# Tuning an antibody Fv against PheB

The target was PheB, an ACT domain-containing protein from Bacillota, and the binder was an antibody Fv.

Target sequence: MKEPTFFLVDKKVLPKVYSKVVEAKQYIMNAEAASTSEAARMAGISRSVFYKYKDSVYPYQPEATNRILTVQAVLYDRPGVLMSLVSEFYGAGANILTINQNIPVSGKAMVSISARINNMMGTIDELLALLRNVDGVCSIDNITDQ

Starting Fv: VH: EVQLQQSGAELVKPGASVKLSCTASGFTVTEGYMHWVKQRPEQGLEWIGRILPILDITKYDPKFQGKATITADTSSNTAYLQLSSLTSEDTAVYYCARGPYLYYWGQGTTLTVSS VL: DIVLTQSQKFMSTSVGDRVSVTCKASQNVKKALAWYQQKPGQSPKALIYSASSRGSGVPDRFTGSGSGTDFTLTISNVQSEDLAEYFCQQVSDKSDTFGGGTKLEIK

Predicted structure:
């Protein structure tokens, strides 16, 4: 069994020192500080604290252009159902990256769809509600982080 | 940031055709649904139809089949509503709107059909 | 075809009151229903999506509820600027429809 090396954690529950380490990294990356000693001082931490955490604490930003939604759908095996589902993604401004459809079993097919949602209108929950209302859709599940 | 700017008021005669426009800014028209909605004076909203330009799919309310034609021009970032064989029943304000739900609306275009 | 019925065409209320606007669908639309506000002389504006999700910048006094066929828009602590007509809309993969509208008057 694999244990994760990193966790995704909301910064509001973390010690402030981690935010200051990230801040110091920004000063270096933006050329606002000429040295690590200067960047650490500007962020309000010691050089030793910066080095202690610099390789263990990173800002989590999804790539600025790549928020990805992944859904699992169960569709009745009827003409046009998949196309109607695809249309709802594009109609909301979600750009489909992958579609993986299994061969139907007992009149139903499982489909996984991944889409870029950076410029999507509305919320993920609003899109899921629209997808669930498509004629011929049995179920829709958000599986983005599974 | 997202805006829908509609063309100006139209006065037309019965039997003619008219083409109304809706120019988008803050997004490209291919990025989602564009809708047209009719509102006659002192009356409610009627959905005419929508276009999804990236897939070239257009859908209409049955009442507007044969009356309305919805198109889009990606190069000018504009959606169009063409109405044919105009009658006094076509006198209304026409709105364009964007989204699967209608998140953004244009200011409306007044069409008057009068002999 | 799906028909949306808003049984009350007109409602009258006072500032500070609580009012409920109803919308009944002829078929199950699950949660694919929205509410719009149209103030006199203005374009409609979205209030509620997916039956209960409040749009950006919409005051907390507007709440949507229901699923399936019976939906309600509730306005608590009514303000004078809430003078408007309110429309429900169902959204489907085939076509959309609007309710007939409910005009809210404020004394």
């Amino acid at each position: 069994m694999k244990e994760p090396t990193f966790f995704l954690v909301d910064k509001k529950v973390l010690p402030k020192v981690y935010s200051k380490v990230v801040e110091a990294k920004q000063y270096i990356m933006n050329a606002e500080a000429a040295s690590t000693s200067e960047a650490a001082r500007m962020a309000g931490i010691s050089r030793s604290v910066f080095y202690k955490y610099k390789d263990s604490v990173y800002p989590y930003q999804p790539e600025a252009t790549n928020r990805i939604l992944t859904v699992q759908a169960v569709l009745y095996d009827r003409p046009g159902v998949l196309m109607s589902l695809v249309s709802e993604f594009y109609g909301a401004g979600a750009n489909i990256l992958t579609i993986n459809q299994n061969i139907p079993v007992s009149g139903k097919a499982m489909v996984s769809i991944s889409a870029r949602i950076n410029n999507m209108m509305g919320t993920i929950d609003e899109l899921l509600a629209l997808l669930r209302n498509v004629d011929g859709v049995c179920s829709i599940d958000n599986i983005t982080d599974q | 940031e997202v805006q829908l700017q509609q063309s100006g008021a139209e006065l037309v005669k019965p039997g003619a055709s008219v083409k109304l426009s809706c120019t988008a800014s803050g997004f490209t028209v291919t990025e989602g649904y564009m809708h047209w909605v009719k509102q006659r004076p002192e009356q409610g909203l009627e959905w005419i139809g929508r276009i999804l330009p990236i897939l070239d799919i257009t859908k209409y309310d049955p009442k507007f089949q044969g009356k309305a034609t919805i198109t889009a021009d990606t190069s000018s970032n504009t959606a169009y509503l063409q109405l044919s064989s105009l009658t006094s029943e076509d006198t209304a304000v026409y709105y364009c709107a964007r989204g699967p739900y209608l998140y953004y609306w244009g200011q409306g275009t007044t069409l008057t059909v009068s002999s | 075809d799906i028909v949306l019925t808003q049984s009350q065409k007109f409602m009258s209320t006072s500032v500070g009151d609580r009012v409920s606007v109803t919308c009944k669908a002829s078929q199950n639309v699950k949660k694919a229903l929205a509410w719009y506000q149209q103030k006199p002389g203005q374009s409609p504006k979205a209030l509620i999506y997916s039956a209960s999700s409040r749009g950006s910048g919409v005051p907390d006094r507007f709440t949507g509820s229901g699923s399936g066929t019976d939906f309600t828009l509730t306005i608590s602590n009514v303000q004078s600027e809430d003078l408007a007509e309110y429309f429900c809309q169902q959204v489907s993969d085939k076509s959309d429809t609007f309710g007939g509208g409910t005009k809210l008057e404020i004394k």

The site spanned two helical stretches of PheB, roughly Ser84 to Ala92 and Glu126 to Asn133, together with the loop residues Gly93, Met121, Gly122, Val134 and Asp135 and the strand residue Asn95. Numbering is sequential along each chain and follows no antibody scheme. Binder residues are marked VH or VL, and unmarked residues belong to the target.

All structures and binding changes described here came from computational modelling, not from measurement. Each step was compared with the template, meaning the best design up to that point.

## 1. VH E31F and VH G99F

VH Glu31 in CDR-H1 lay at the margins of Tyr90, Ala92, Gly93 and Met121, while VH Gly99 in CDR-H3 only grazed Met121. Replacing both with phenylalanine was predicted to destabilize the complex severely, and the starting design remained the template.

The variant could not be placed reliably on the target, so there were no new contacts to interpret. Two bulky rings near Met121 may have crowded the interface, but neither replacement could be blamed individually.

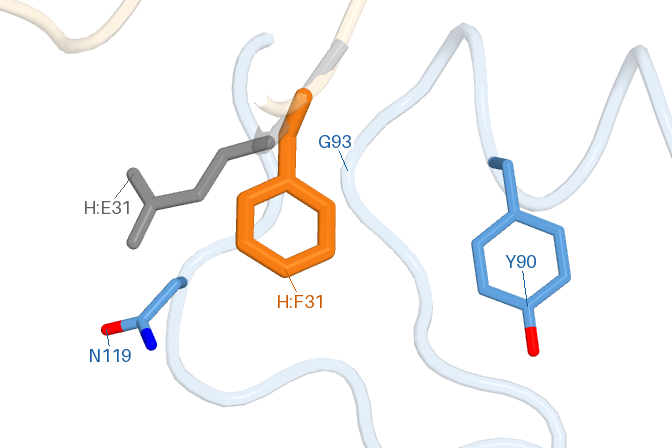
VH E31F is shown near Tyr90, Gly93 and Asn119, with the old side chain in gray, the new one in orange and target residues in blue. Only one of the repeated predictions is pictured each time, with dashes for its possible hydrogen bonds; some don't hold up in repeat predictions, and the text doesn't count them.

## 2. VH Y101Q

VH Tyr101 in CDR-H3 rested against Leu130. Changing it to glutamine was predicted to be essentially neutral, and the template was kept.

The glutamine still leaned on Leu130, although VH Leu52 lost contact with Gly91. Its methylene groups probably covered enough of the leucine to stand in for the ring.

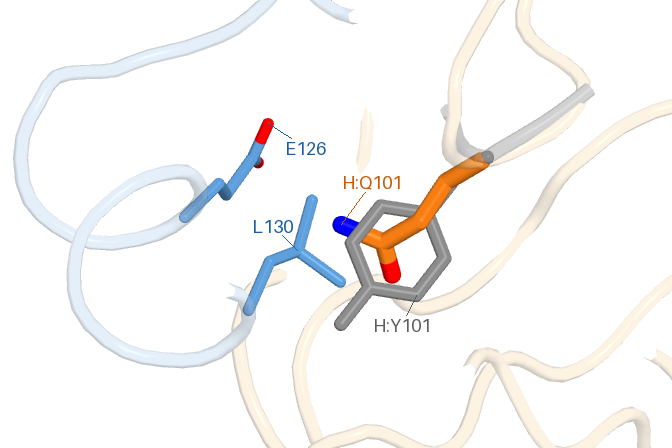
VH Y101Q is shown beside Glu126 and Leu130.

## 3. VH G32L

VH Gly32 in CDR-H1 made only glancing contact with Tyr90, Gly91 and Met121. A leucine here was predicted to weaken binding greatly and was not retained.

The new side chain reached Gly93 and Met121, but the Fv shifted. VH Pro100 and VH Tyr104 moved onto Met121, VH Tyr103 slid from Met121 and Gly122 toward Glu126, and VL Val91 left Leu130. The likely explanation was that glycine allowed a close approach to the helix end, whereas leucine acted as a wedge.

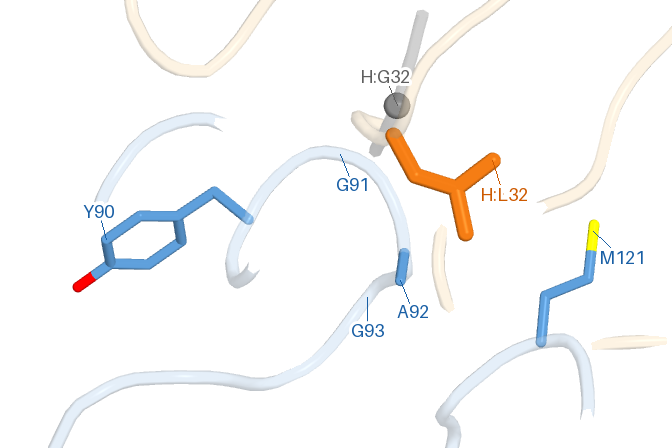
VH G32L is shown with Tyr90, Gly91, Ala92, Gly93 and Met121.

## 4. VH R50L, VH L55F and VH I57N

All three positions lay in CDR-H2. VH Arg50 brushed Glu88, VH Leu55 packed against Tyr90, and VH Ile57 skimmed Met83 and Ser87. The combination was predicted to be deleterious, leaving the template unchanged.

VH Phe55 covered Val86 as well as Tyr90, but VH Leu50 found no lasting partner, VH Asn57 stayed peripheral to Ser87, and VH Leu52 came away from Gly91. Removing a positive charge near Glu88 was one plausible cost, though the three effects could not be separated.

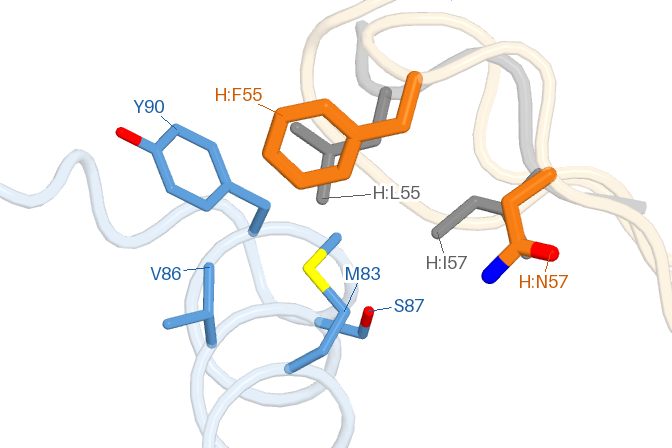
VH L55F and VH I57N are shown near Met83, Val86, Ser87 and Tyr90.

## 5. VH L52M and VL V91I

VH Leu52 in CDR-H2 sat against Ser87, Tyr90 and Gly91. VL Val91 in CDR-L3 contacted Leu130 and hydrogen-bonded to Asn133 through its backbone. Conservative as they were, the two replacements were predicted to destabilize the complex sharply and were dropped.

No dependable binding arrangement emerged, so contacts offered no explanation. Methionine is longer and more flexible than leucine and may have fitted the helix less well, but this step alone could not assign the loss.

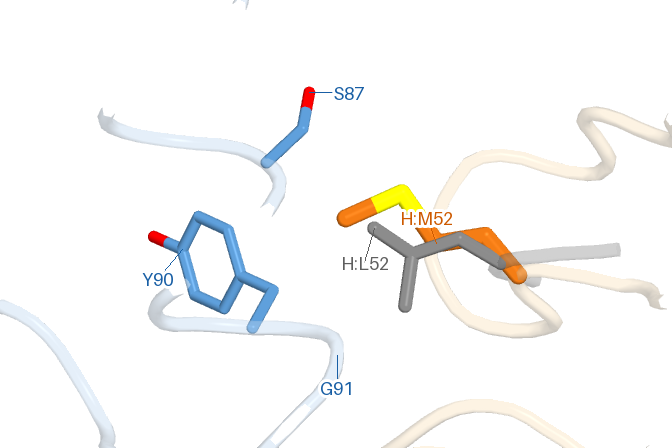
VH L52M is shown against Ser87, Tyr90 and Gly91.

## 6. VL V91I and VL D93S

VL Val91, the partner of Leu130 and Asn133, again became isoleucine. Its CDR-L3 neighbour VL Asp93, which touched Val134 and hydrogen-bonded to the Asp135 backbone, became serine. This pair was predicted to strengthen binding, and the variant became the template.

Both new residues preserved the old interactions. Elsewhere, VH Tyr33 settled against Glu88, VH Arg50 formed a salt bridge with it, and VH Tyr101 reached Glu126. Serine may have relieved repulsion from Asp135, and isoleucine may have covered Leu130 more fully, but the credit belonged to the pair. Since isoleucine was tolerated here, suspicion for step 5 fell mainly on VH L52M.

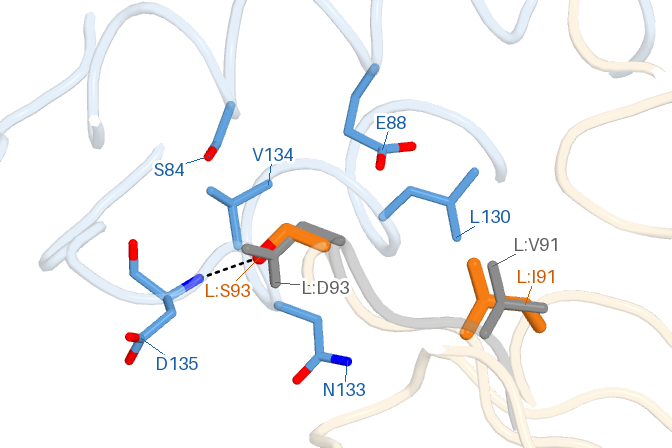
VL D93S and VL V91I are shown with Ser84, Glu88, Leu130, Asn133, Val134 and Asp135.

## 7. VH Y33D, VH I54V and VL S92L

VH Tyr33 in CDR-H1 hydrogen-bonded to Glu88 and the Ser87 backbone, lay against Glu88 and Gly91, and shared a main-chain hydrogen bond with Gly91. VH Ile54 in CDR-H2 contacted Tyr90, and VL Ser92 in CDR-L3 grazed Asn133. Together the replacements were predicted to be strongly deleterious, and none was kept.

VH Asp33 held only Gly91, while VH Val54 and VL Leu92 behaved like their predecessors. The Fv moved, breaking the links from VL Lys30 to Arg132, VL Ile91 to Asn133 and VL Ser93 to Val134. A short acid beside Glu88, in place of a hydrogen-bonding ring, was the likeliest cause, although it was not tested alone.

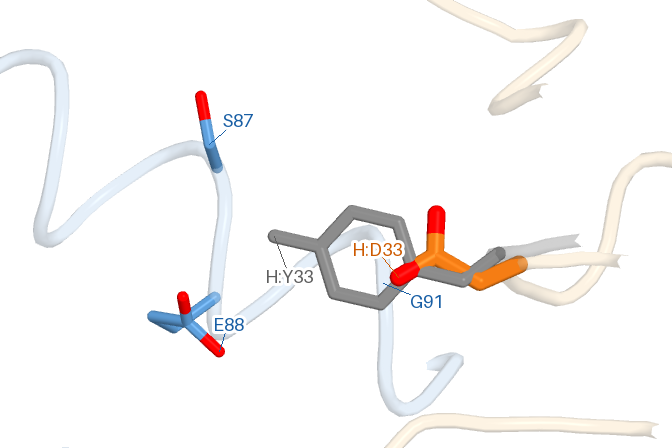
VH Y33D is shown beside Ser87, Glu88 and Gly91.

## 8. VH P100T

VH Pro100 in CDR-H3 nestled against Ala92 and Leu130, one from each helix. With threonine in its place, binding was predicted to weaken considerably, so the proline stayed.

The threonine kept Leu130 and gained a hydrogen bond to the Gly91 backbone, but lost Ala92. Packing also disappeared between VH Tyr33 and Glu88, VL Lys30 and Arg132, and VL Ala32 and Asn133. Proline probably supplied both a compact nonpolar fit and a constrained loop, for which a new hydrogen bond was poor compensation.

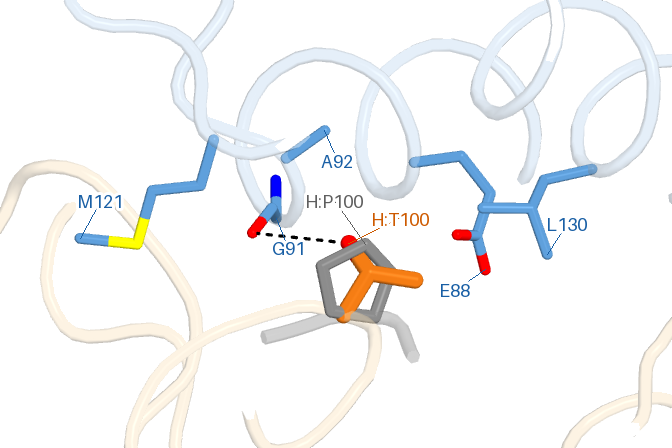
VH P100T is shown among Glu88, Gly91, Ala92, Met121 and Leu130.

## 9. VH V29I, VH G32L and VL K94R

In CDR-H1, VH Val29 had no consistent target contact, and VH Gly32 lay just off Tyr90, Gly91 and Met121. VL Lys94 in CDR-L3 touched Asp135 and formed a salt bridge with it. A large destabilization of the complex was predicted, and the template stood.

The model gave no trustworthy placement for this variant. VH G32L had been damaging by itself in step 3 and could account for the result, so little was learned about the other two replacements.

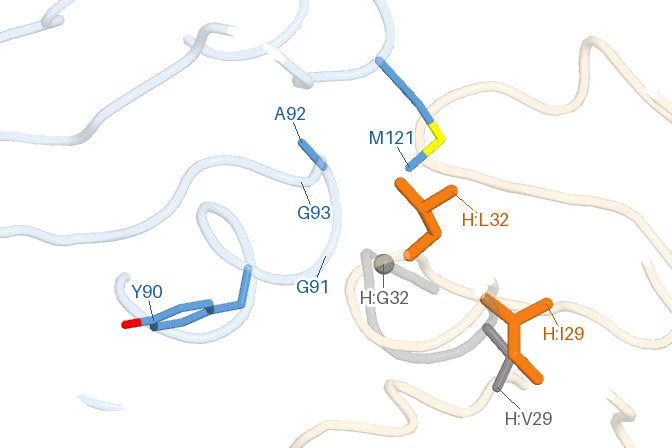
VH G32L and VH V29I are shown near Tyr90, Gly91, Ala92, Gly93 and Met121, with the variant superposed on the template's pose.

## 10. VH I54Q

VH Ile54 in CDR-H2 lay against Tyr90. Glutamine at this position was predicted to be beneficial and was carried into the new template.

The Tyr90 contact survived, and VH Tyr101 gained a hydrogen bond to the Glu126 backbone. Glutamine may have suited this edge of the site by resting its stem on the ring while exposing a polar tip. The local contacts did not change, however, so they did not establish the reason.

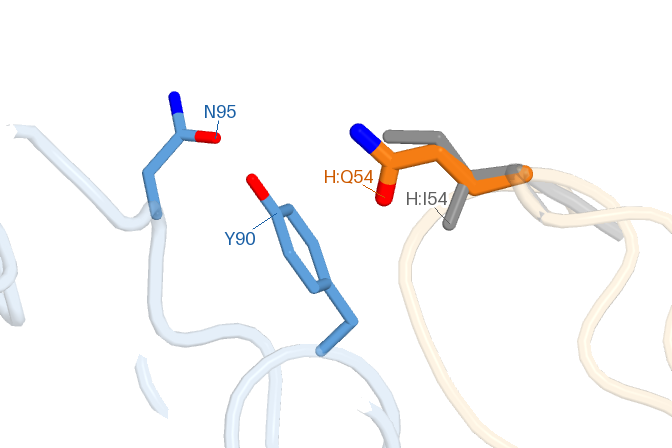
VH I54Q is shown near Tyr90 and Asn95.

## 11. VL V29I

VL Val29 in CDR-L1 made marginal contact with Asn133. Enlarging it to isoleucine was predicted to weaken binding, and valine was retained.

The isoleucine remained just as marginal. Hydrogen bonds appeared from VH Gln54 to Asn95 and from VL Lys30 to the Arg132 backbone, and VH Tyr103 packed against Glu126, but VH Tyr101 lost its bond to the Glu126 backbone. The extra bulk may have nudged the loop, though these mixed changes did not clearly explain the outcome.

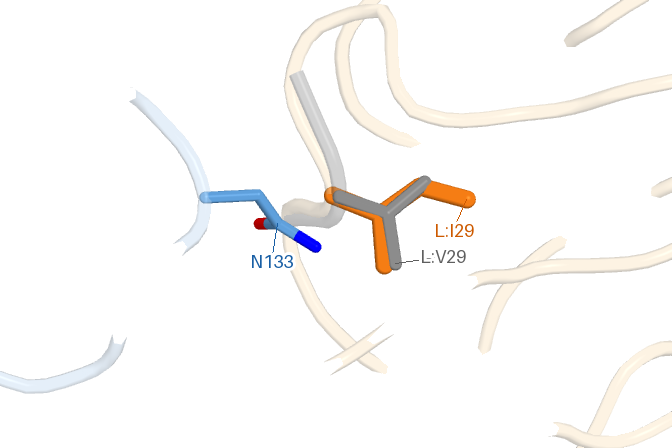
VL V29I is shown beside Asn133.

## 12. VH E31R, VL Y49N and VL K94S

VH Glu31 sat loosely by Tyr90, Gly93 and Met121. The framework residue VL Tyr49 packed against Glu126, and VL Lys94 was salt-bridged to Asp135. The three replacements were predicted to stabilize the complex, and all entered the template.

VL Asn49 stayed against Glu126 and added a hydrogen bond to it. VL Ser53 also closed on Glu126, and VH Gly32 formed a main-chain hydrogen bond with Tyr90. VH Arg31 merely grazed Asn95, and VL Ser94 had no steady partner. A small amide donor plausibly suited the carboxylate better than a large ring, but no replacement was isolated. The Asp135 salt bridge was evidently dispensable in this combination.

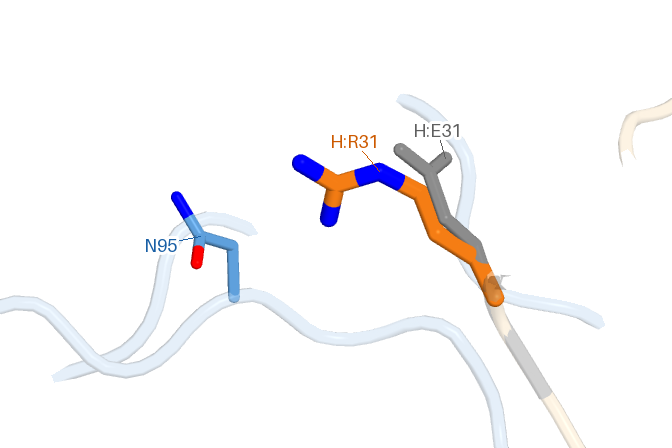
VH E31R is shown near Asn95.

## 13. VH Q54I, VL N49Y and VL S93Y

Two of these replacements restored starting residues, at VH Gln54 on Tyr90 and at VL Asn49, which hydrogen-bonded to Glu126. The third changed VL Ser93, which contacted Val134 and bonded to the Asp135 backbone. The set was predicted to weaken binding drastically and was discarded.

VH Ile54 still met Tyr90, but VL Tyr49 touched Glu126 without bonding to it. VL Tyr93 lay on Ser84 and Ser87, away from the serine's partners. VH Tyr33 lost its bond to Glu88, VH Tyr101 lost its bond to Glu126, and stray VH contacts appeared at Tyr27 and Arg41, outside the site. The ring at VL 93 was probably too large, and the reversions may have added to the cost.

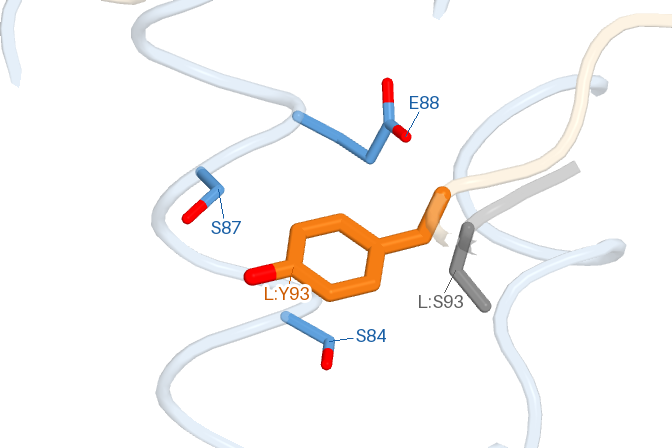
VL S93Y is shown with Ser84, Ser87 and Glu88, with the template superposed on the variant's pose.

## 14. VH I57L and VL I91Y

VH Ile57 only brushed Ser87, whereas VL Ile91 packed against Leu130 and made a backbone hydrogen bond to Asn133. The pair was predicted to be highly deleterious, and the template did not change.

VH Leu57 remained peripheral, near Met83 and Ser87. VL Tyr91 kept Leu130 but lost the Asn133 bond, while VL Lys30, VL Ser50 and VL Ser93 came off Arg132, Glu126 and Val134, respectively. This pattern suggested that the ring pushed VL away from the target, although the VH replacement could have contributed.

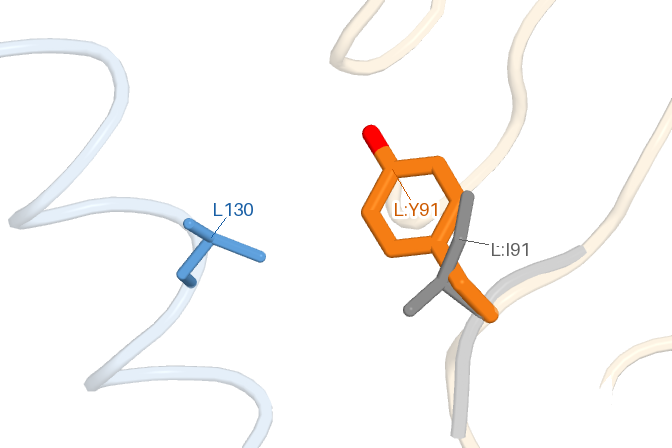
VL I91Y is shown beside Leu130, with the template superposed on the variant's pose.

## 15. VH P100W

VH Pro100 still bridged Ala92 and Leu130. Tryptophan here was predicted to destabilize the complex markedly and was not adopted.

The indole retained those partners, reached Glu88 and hydrogen-bonded to its backbone. However, VH Tyr33 lost its bond to the Ser87 backbone, VH Tyr101 lost its bond to Glu126, and VL Lys30 moved from Arg132 to Asn133. As with threonine, a local gain came with losses across the interface, consistent with proline's size and rigidity keeping the Fv seated.

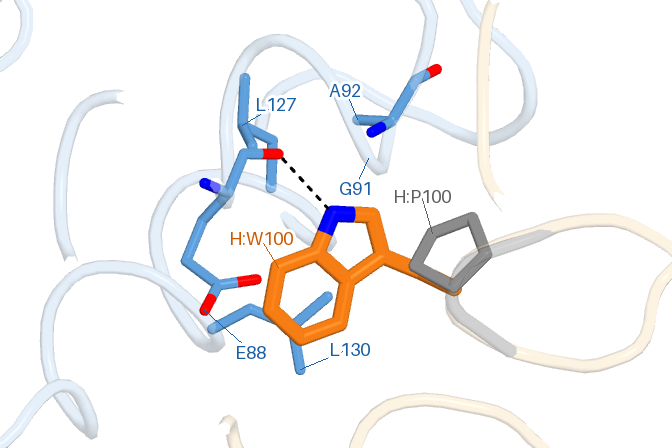
VH P100W is shown among Glu88, Gly91, Ala92, Leu127 and Leu130, with the template superposed on the variant's pose.

## The final design

The best design was the template from step 12, carrying VH E31R and I54Q with VL Y49N, V91I, D93S and K94S. It was predicted to bind far more strongly than the starting Fv, and its interface was modelled with confidence.

Final Fv: VH: EVQLQQSGAELVKPGASVKLSCTASGFTVTRGYMHWVKQRPEQGLEWIGRILPQLDITKYDPKFQGKATITADTSSNTAYLQLSSLTSEDTAVYYCARGPYLYYWGQGTTLTVSS VL: DIVLTQSQKFMSTSVGDRVSVTCKASQNVKKALAWYQQKPGQSPKALINSASSRGSGVPDRFTGSGSGTDFTLTISNVQSEDLAEYFCQQISSSSDTFGGGTKLEIK

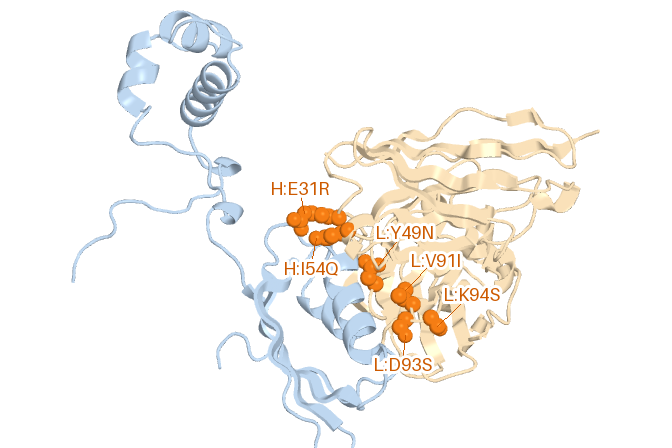
The final complex is shown with the target in pale blue, the binder in pale orange and the side chains that differ from the start as orange spheres.

## What PheB wants from a binder

Along the Ser87 to Ala92 helix, the predictions favored a close approach by VH. That meant glycine at VH 32, tyrosine at VH 33 to engage Ser87, Glu88 and Gly91, and leucines at VH 52 and 55 with glutamine at VH 54 around Tyr90. Between the helices, proline at VH 100 was preferred over both alternatives, with VH Arg98 and VH Tyr103 covering Met121 nearby.

On the other helix, the favored design gave Leu130 modest nonpolar partners, including VL Ile91, whose backbone also held Asn133. It surrounded Glu126 with hydrogen-bond donors from VH Tyr101, VH Tyr103, VL Asn49 and VL Ser53, and placed a small neutral serine at VL 93 beside Val134 and Asp135.

The predictions argued most directly against adding bulk at VH 32 or replacing VH Pro100, and more mildly against enlarging VL Val29. Evidence from combined replacements also discouraged an acid at VH 33, methionine at VH 52 and aromatic rings at VL 91 or 93. Extra local contacts were generally not favored when they came at the expense of the Fv's fit across both helices.